# Side-chain choices in a minibinder for a Sphingorhabdus pyrophosphokinase

The target is 2-amino-4-hydroxy-6-hydroxymethyldihydropteridine pyrophosphokinase from Sphingorhabdus.

Target sequence: MTHATTQLYIIALGSNQYLPKYGGPDKILMRAAEILECDEIDVLSFSKIITSRAIGPSKRNYANAAALICTPLPPQKLLRHLKNTENLFGRKSRKGADIGQKWRSRPLDLDIITWSGGCFVGDSPSLIIPHPMMTNRDFVLGPAAQIAGKWRDPHSGFSISQIFFQKNRSKPLDQFGKGL

Starting binder: MRRFRFFSPGRNIIIDLFFEAADSPDAPEIPDFAEIEEELRRRGLPPEEIEIAREAYEFLEKLFPEFRALRRR

Computed backbone of the complex, before any changes:
């Protein structure tokens, strides 16, 4: 008898684009979460969507959220599924592509943040869990803390909520007394 | 269950209990749902939020041996 091993993951969702078919970044994330829940993936909880204005000349709005999912898929199969989901939202045409802007080429970004199996390191394709940038990104930590804040980071031993609050506790004012 | 699930207070309480108990030697055991339901009613959660919490509890209990192992007793 074969049992599928059930896994838990936190997935970070991000968008800064507008698509005629779906709308703005927040609506892209809502649609992505609906599509993500499919045959072998259940979305147990989806965070509130956080919106922010991008720094830079474009002033694009960004939307970020997190999802707690349940699936039998192991990390690299889940990664492939996430990439397929991203592709449903398309990519920029290569015609006239700006070389200096290739790092922001798709409407939807999906990242594996944490895994119930702990740490994972793979290199074909490249995948590191917990996500290396998790602790540096409030737009990941905040949504993740809302839906799975008690989940402990295997590297530090702190929960996601503890990491998030430590980073944001009494942030110092800048040198001119402005909040950060 | 194949429905998109926005954050809900009832569901989050169950999820927090699971993770809290799983990773802390000092955390209390997961109570029976009857105790949780009483607390949710005391907090004034609407019946639909309590049912969402019950569904989450039953789902975790069914699919995760770790959850069952962390229940009281």
């Amino acid at each position: 008898m074969t049992h599928a091993t059930t896994q838990l993951y936190i997935i970070a969702l991000g968008s800064n684009q507008y698509l005629p078919k779906y709308g703005g970044p927040d609506k892209i994330l809502m649609r992505a979460a609906e599509i993500l829940e499919c045959d072998e993936i259940d979305v147990l909880s989806f965070s509130k969507i956080i919106t922010s204005r991008a720094i830079g000349p474009s002033k694009r709005n960004y939307a970020n959220a997190a999802a707690l999912i349940c699936t039998p898929l192991p990390p690299q199969k889940l990664l492939r599924h996430l990439k397929n989901t991203e592709n449903l939202f398309g990519r920029k045409s290569r015609k006239g592509a700006d070389i200096g802007q290739k790092w922001r080429s798709r409407p939807l970004d999906l990242d594996i943040i944490t895994w119930s199996g702990g740490c994972f390191v793979g290199d074909s394709p490249s995948l590191i869990i917990p996500h290396p940038m998790m602790t540096n990104r409030d737009f990941v930590l905040g949504p993740a803390a809302q839906i799975a804040g008690k989940w402990r980071d295997p590297h530090s031993g702190f929960s996601i909520s503890q990491i998030f609050f430590q980073k944001n506790r009494s942030k110092p004012l800048d040198q001119f007394g402005k909040g950060l | 269950m194949r429905r998109f699930r926005f954050f809900s207070p009832g569901r989050n309480i169950i999820i927090d209990l699971f993770f809290e108990a799983a990773d802390s030697p000092d955390a209390p055991e997961i109570p029976d749902f009857a105790e949780i339901e009483e607390e949710l009613r005391r907090r004034g959660l609407p019946p639909e939020e309590i049912e969402i919490a019950r569904e989450a509890y039953e789902f975790l209990e069914k699919l995760f041996p770790e959850f069952r192992a962390l229940r009281r007793r």

Every structure and binding outcome here comes from computational prediction, with nothing measured in the lab.

## Helix 1 and the N-terminal loop

The first candidate, D16T in the binder's first helix, is predicted to weaken binding sharply. Asp16 rests against target Lys150, whereas the threonine version cannot be placed reliably on the target. A negative charge probably suits that lysine better than a neutral, beta-branched residue, which also favors helices less. The starting design remains the current lead.

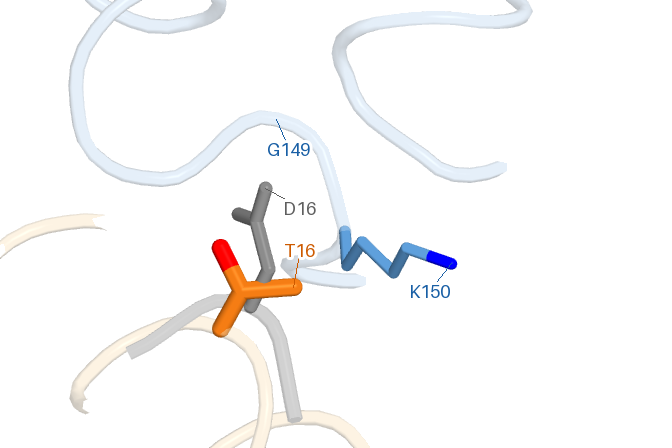
D16T beside target Gly149 and Lys150, with the old side chain in gray, the new one in orange and target residues in blue. Only one of the repeated predictions is pictured each time, with dashes for its possible hydrogen bonds; the description keeps to bonds found in a majority of the models.

F7N, in the binder's N-terminal loop, is also predicted to weaken binding greatly. Phe7 forms a backbone hydrogen bond with target Phe46 and lies against target Gln146. With asparagine, no dependable binding mode emerges. Its backbone could make the same bond, so the likelier problem is losing the broad ring.

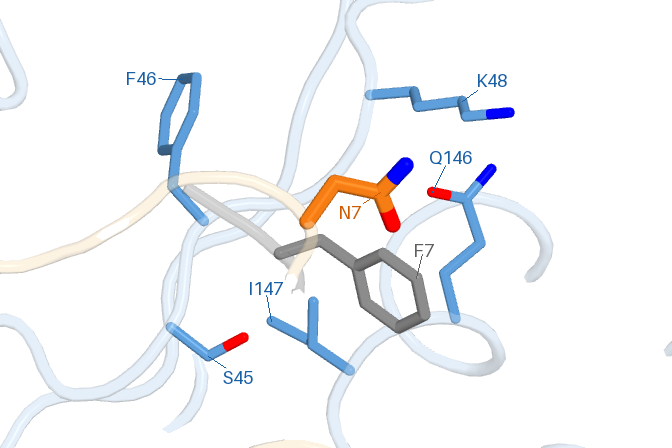
F7N with target Ser45, Phe46, Lys48, Gln146 and Ile147.

With F18E, binding is predicted to weaken severely. Binder Phe18, on helix 1, has no consistent target contact in the starting design, yet glutamate leaves the complex uncertain. Contacts do not explain this, though a charge might disturb hydrophobic packing within the binder.

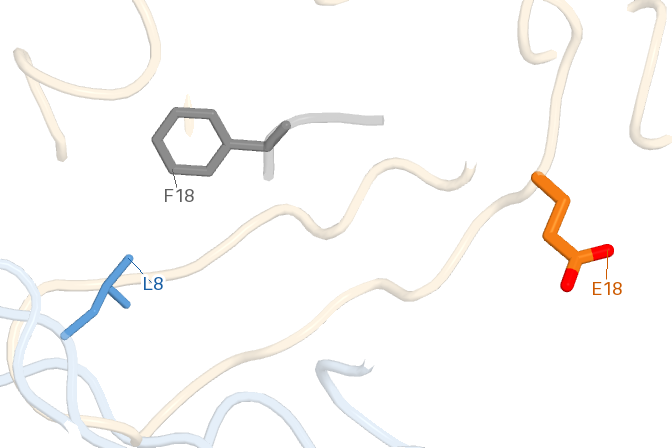
F18E near target Leu8, with the variant superimposed on the earlier design's pose.

Combining R2K and R5Y leaves predicted binding essentially unchanged. Binder Arg2 touches target Asp39, and Lys2 gives that up. Tyr5 keeps the arginine's backbone hydrogen bond to target Phe46 and adds packing against Val43 and Phe46, while binder Phe19 leaves target Leu68. These changes may cancel, or each may matter little. Neither substitution is kept.

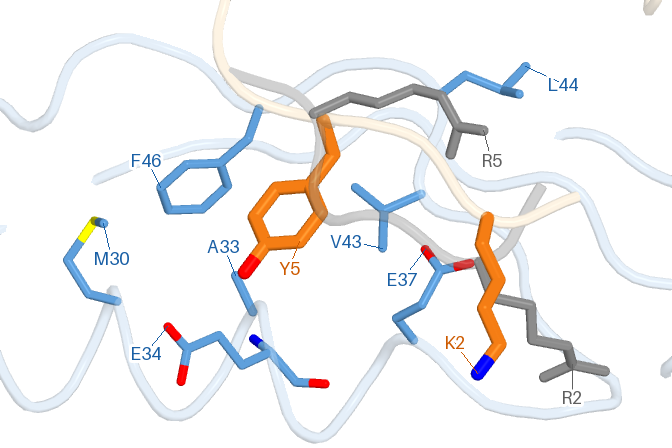
R5Y and R2K, with target residues including Glu37, Val43 and Phe46.

The next candidate, F7Q, is predicted to weaken binding drastically. Phe7's contacts with target Phe46 and Gln146 again give way to an unresolved complex. Glutamine reaches farther than asparagine but fares similarly, suggesting that a polar amide cannot stand in for the ring.

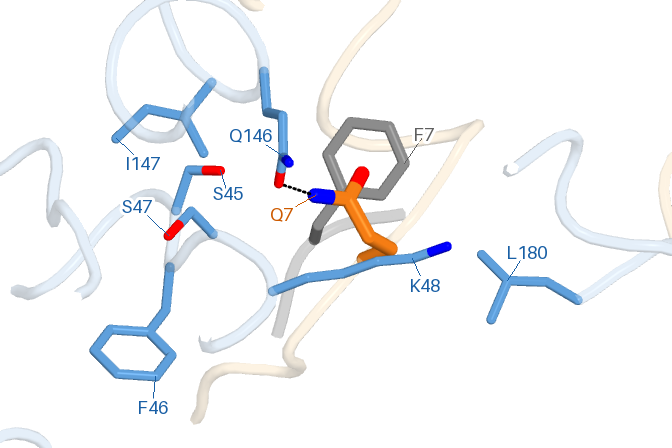
F7Q among target residues including Phe46, Lys48, Gln146 and Ile147.

## Helix 3 and the loop at target Phe46

Together, F59K and L63W in the binder's third helix are predicted to strengthen binding. Phe59 lies against target Leu44 and Cys70, while Lys59 stays beside Leu44 and forms salt bridges with target Glu37 and Asp42. Leu63 only grazes target Thr6 and Cys70, but Trp63 covers them, extends to Asp42, Thr71 and Pro72, and hydrogen-bonds to Asp42 and the Thr6 backbone. Binder Phe7 also reaches target Ile147.

A positive charge plausibly suits the acidic patch, and tryptophan offers both surface area and a hydrogen-bond donor. Their shares of the gain are unknown. This candidate becomes the current lead.

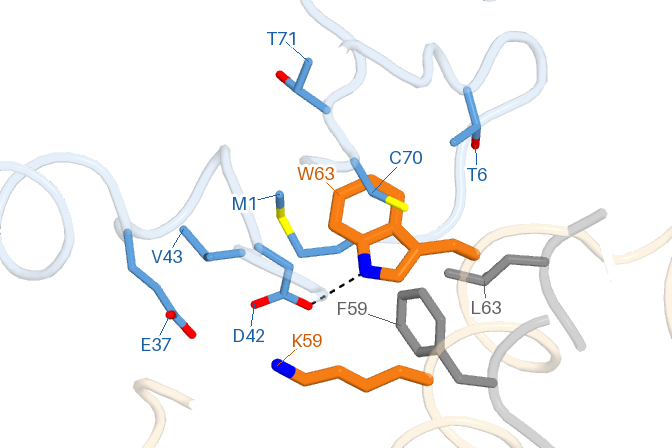
L63W and F59K, with target residues including Thr6, Glu37, Asp42 and Cys70.

Pairing F7Y with the reversal W63L makes no appreciable difference to predicted binding. Tyr7 preserves the phenylalanine's contacts and adds target Lys48. Leu63 retains only target Cys70 from the tryptophan's broad footprint, and binder Lys59 loses its bridge to target Glu37. Position 7 thus seems to accept another aromatic ring. Either tyrosine offsets the loss at 63 or tryptophan matters less than its contacts suggest. The current lead keeps Phe7 and Trp63.

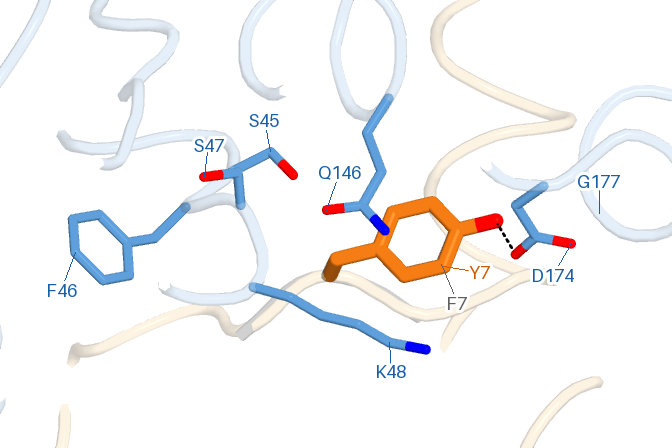
F7Y with target residues including Phe46, Ser47, Lys48 and Gln146.

F6A with F64E is predicted to weaken binding substantially. Binder Phe6 sits against target Met30 and Phe46, whereas Ala6 touches Lys48 instead. Phe64, in the loop after helix 3, covers target Thr6, Leu8 and Cys70, but Glu64 has no lasting contact. The binder shifts, and its Arg5 loses the backbone bond to target Phe46. Stripping rings from these largely nonpolar patches probably explains the drop, though the blame cannot be divided. Both phenylalanines stay.

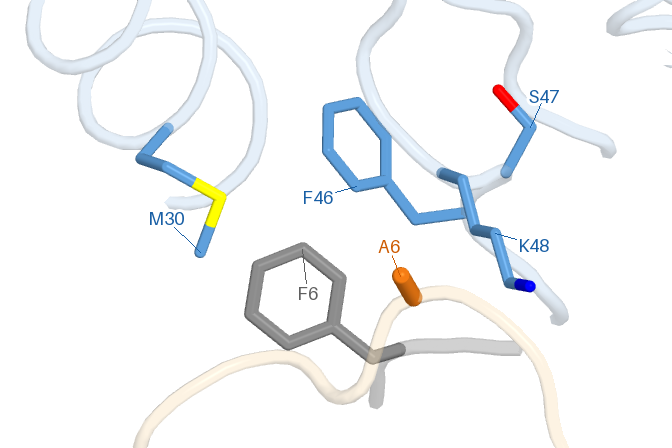
F6A with target Met30, Phe46, Ser47 and Lys48.

## Helix 1 and the target loop around Lys150

Binding is predicted to weaken with L17V and D23N. Neither leucine nor valine at binder position 17 regularly touches the target. Asp23 forms a salt bridge with target Arg152, while neutral Asn23 merely brushes Lys150 and Arg152. Binder Arg5 also loses its backbone bond to target Phe46, although new hydrogen bonds appear elsewhere. The missing charge may contribute, as may valine's lower helix propensity. Both substitutions are dropped.

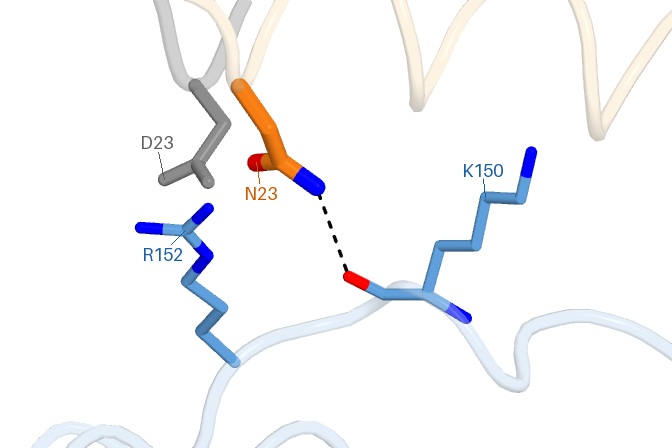
D23N beside target Lys150 and Arg152.

For R3H plus D23E, binding is predicted to weaken by a wide margin. Binder Arg3 has only a glancing contact with target Glu37, and His3 has none that persists. Glu23 keeps the salt bridge to target Arg152 and packs against it, while binder Phe7 trades target Ile147 for Lys48. These modest changes do not explain so large a drop, but they show that preserving this bridge is not enough. The current lead stands.

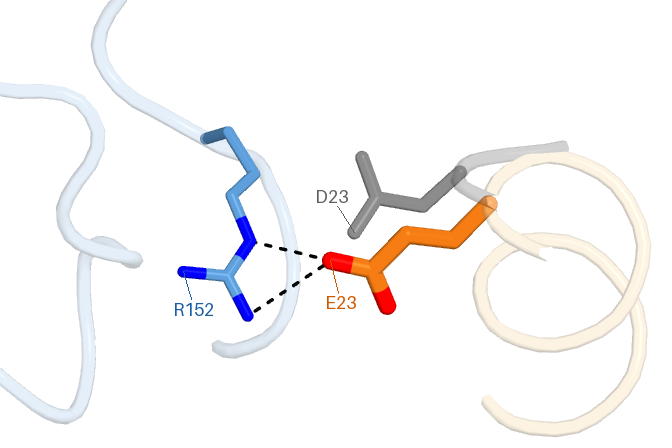
D23E beside target Arg152.

R11K and F19L, both in helix 1, are predicted to strengthen binding greatly. Lys11 keeps the arginine's hydrogen bond to the target Leu44 backbone and its contact with Ser45, and now packs against Leu44 too. Leu19 retains target Ala148, Lys150 and Trp151 but gives up the phenylalanine's contacts with Leu8 and Leu68.

Elsewhere, binder Phe4 reaches target Leu44 and binder Arg5 settles against target Ala33 and Glu34, while Lys59 and Trp63 shed some contacts. The smaller side chains may let the binder seat better, though neither can be credited alone. Both enter the current lead.

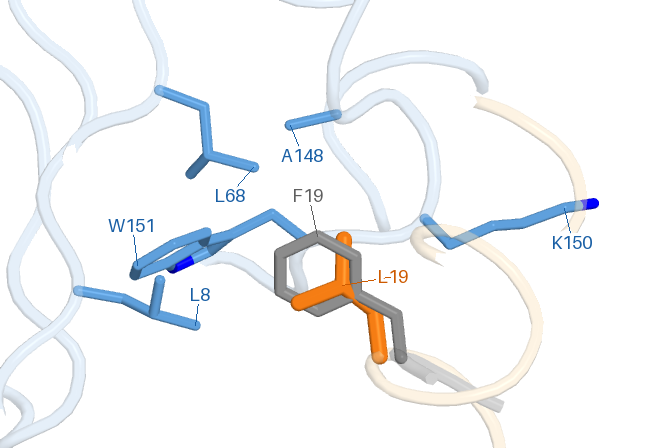
F19L with target Leu8, Leu68, Ala148, Lys150 and Trp151.

On its own, S24Y is predicted to strengthen binding. Ser24, in the binder loop after helix 1, makes no sustained target contact. Tyr24 lies against target Lys150 and Arg152 and hydrogen-bonds to the Lys150 backbone. Its ring likely suits those long, positively charged side chains, with the hydroxyl supplying a polar anchor. The gain comes even though binder Asp23 loses its salt bridge to Arg152, and Tyr24 is carried forward.

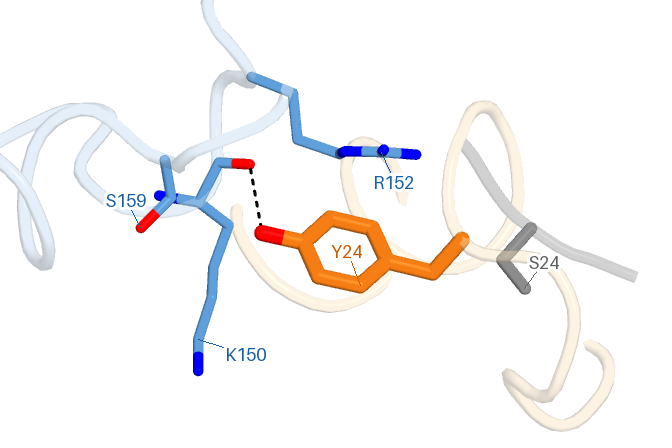
S24Y with target Lys150, Arg152 and Ser159.

## The N-terminal loop and the supporting helices

The candidate carrying I50V and P65E is predicted to weaken binding. These binder positions, in helices 3 and 4, lack stable target contacts before and after. Even so, the binder moves: Tyr24 loses its hydrogen bond to target Lys150, and Phe4 and Phe18 leave target Leu44 and Leu8, respectively. Asp23 regains its bridge to target Arg152. An indirect effect on the binder's shape is plausible, and the pair is set aside.

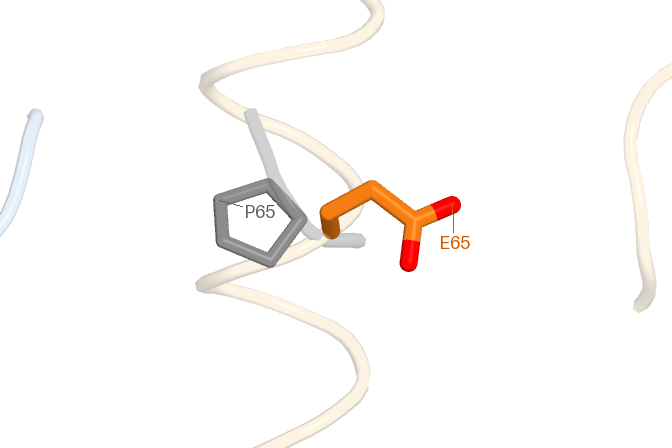
P65E, with no target residue close enough to draw.

Introducing R5F alongside L70E is predicted to weaken binding. Binder Arg5 now lies along target Ala33, Glu34, Glu37 and Val43, with a salt bridge to Glu37. Phe5 keeps the backbone bond to target Phe46 and packs against Ala33, Val43 and Phe46, but abandons the glutamates. Binder position 70, in helix 4, makes no regular contact either way, and Tyr24's hydrogen bond disappears.

Losing the charge may hurt in this lead. However, tyrosine at 5 was tolerated in the starting background, so L70E could also be responsible. Neither is retained.

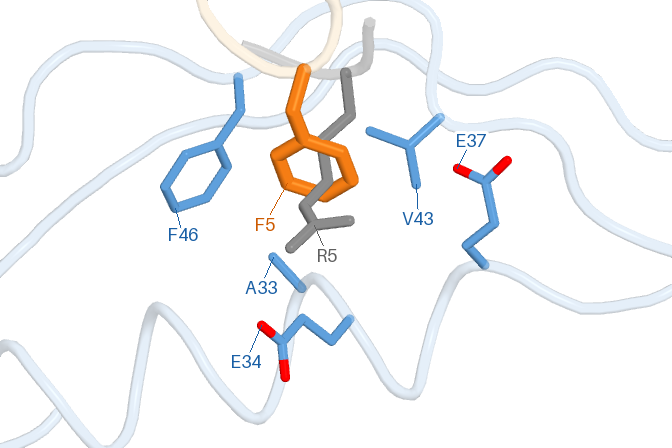
R5F with target Ala33, Glu34, Glu37, Val43 and Phe46.

With F6L and N12T, binding is again predicted to weaken. Leu6 only skims target Phe46, where Phe6 engages both Met30 and Phe46. On helix 1, Asn12 and Thr12 alike make just faint contact around target Gln146 and Ile147. Binder Arg5 loses its backbone bond to Phe46, as it did in the Ala6 candidate. This suggests the ring helps hold the loop in place, although both tests included another substitution. The current lead is unchanged.

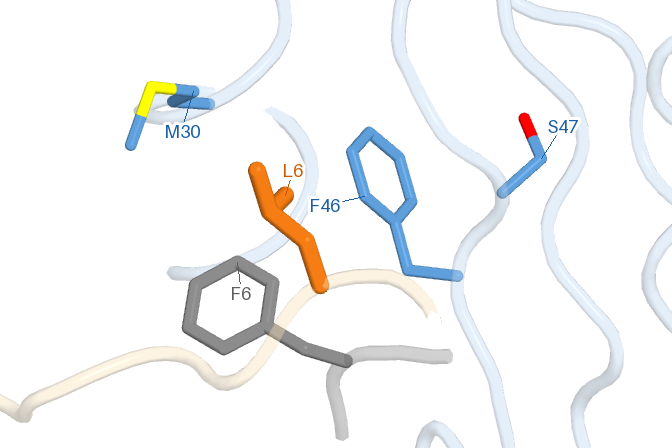
F6L with target Met30, Phe46 and Ser47.

G10A combined with I13L is predicted to weaken binding. Neither helix 1 position has a persistent target contact with either residue. Binder Phe7 leaves target Ile147, Phe18 leaves target Leu8, and Tyr24 moves its hydrogen bond from the target's Lys150 backbone to Arg152. Altered helix packing could be responsible, but the contacts give no direct explanation. The pair is discarded.

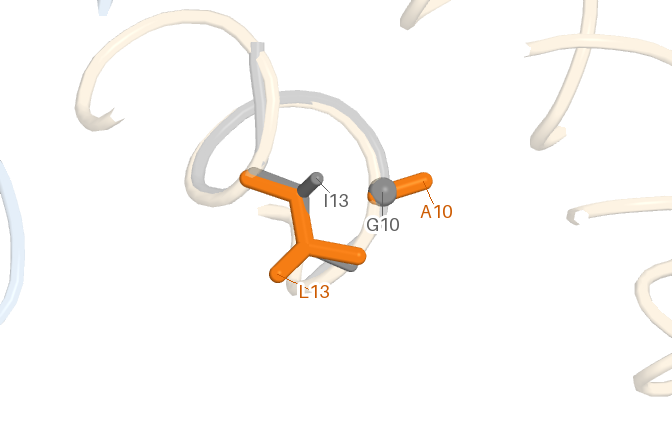
G10A and I13L, with no target residue near enough to show.

## The whole interface

The best design overall is the S24Y candidate, which also carries R11K, F19L, F59K and L63W. Its modelled interface is confident, and it is predicted to bind much more strongly than the starting design.

Final binder: MRRFRFFSPGKNIIIDLFLEAADYPDAPEIPDFAEIEEELRRRGLPPEEIEIAREAYEKLEKWFPEFRALRRR

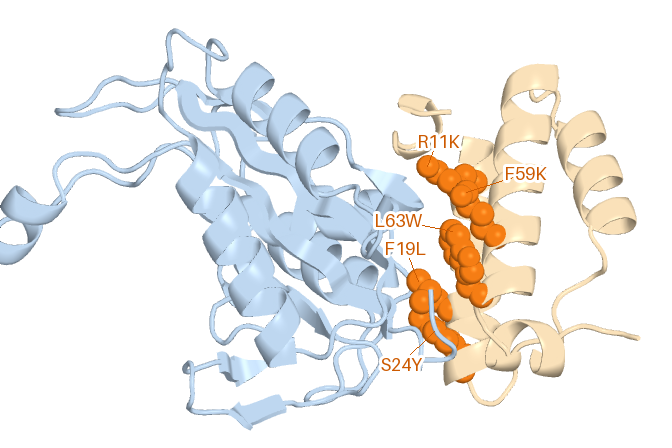
The final complex, with the target in pale blue, the binder in pale orange and side chains that differ from the start as orange spheres.

Around target Phe46, the predictions favor a binder loop that bonds to the backbone through positions 5 and 7. They favor phenylalanine at 6, against target Met30 and Phe46, and an aromatic ring at 7, beside target Gln146. Arg5 complements target Glu37, and Lys11 reaches the target Leu44 backbone.

At the target's Lys150 loop, they favor acidic binder residues at 16 and 20, leucine at 19 (tested together with Lys11), aspartate at 23 and tyrosine at 24. Tyr24 is the only gain traced to a single substitution. Near target Leu8, Asp42 and Cys70, they favor phenylalanine at 18 and 64 and lysine at 59, with weaker evidence for tryptophan at 63.

The predictions argue most directly against polar amides at 7, threonine at 16 and glutamate at 18. Paired substitutions also caution against shrinking Phe6, putting a charge at 64, or assuming that positions without target contacts are free to change.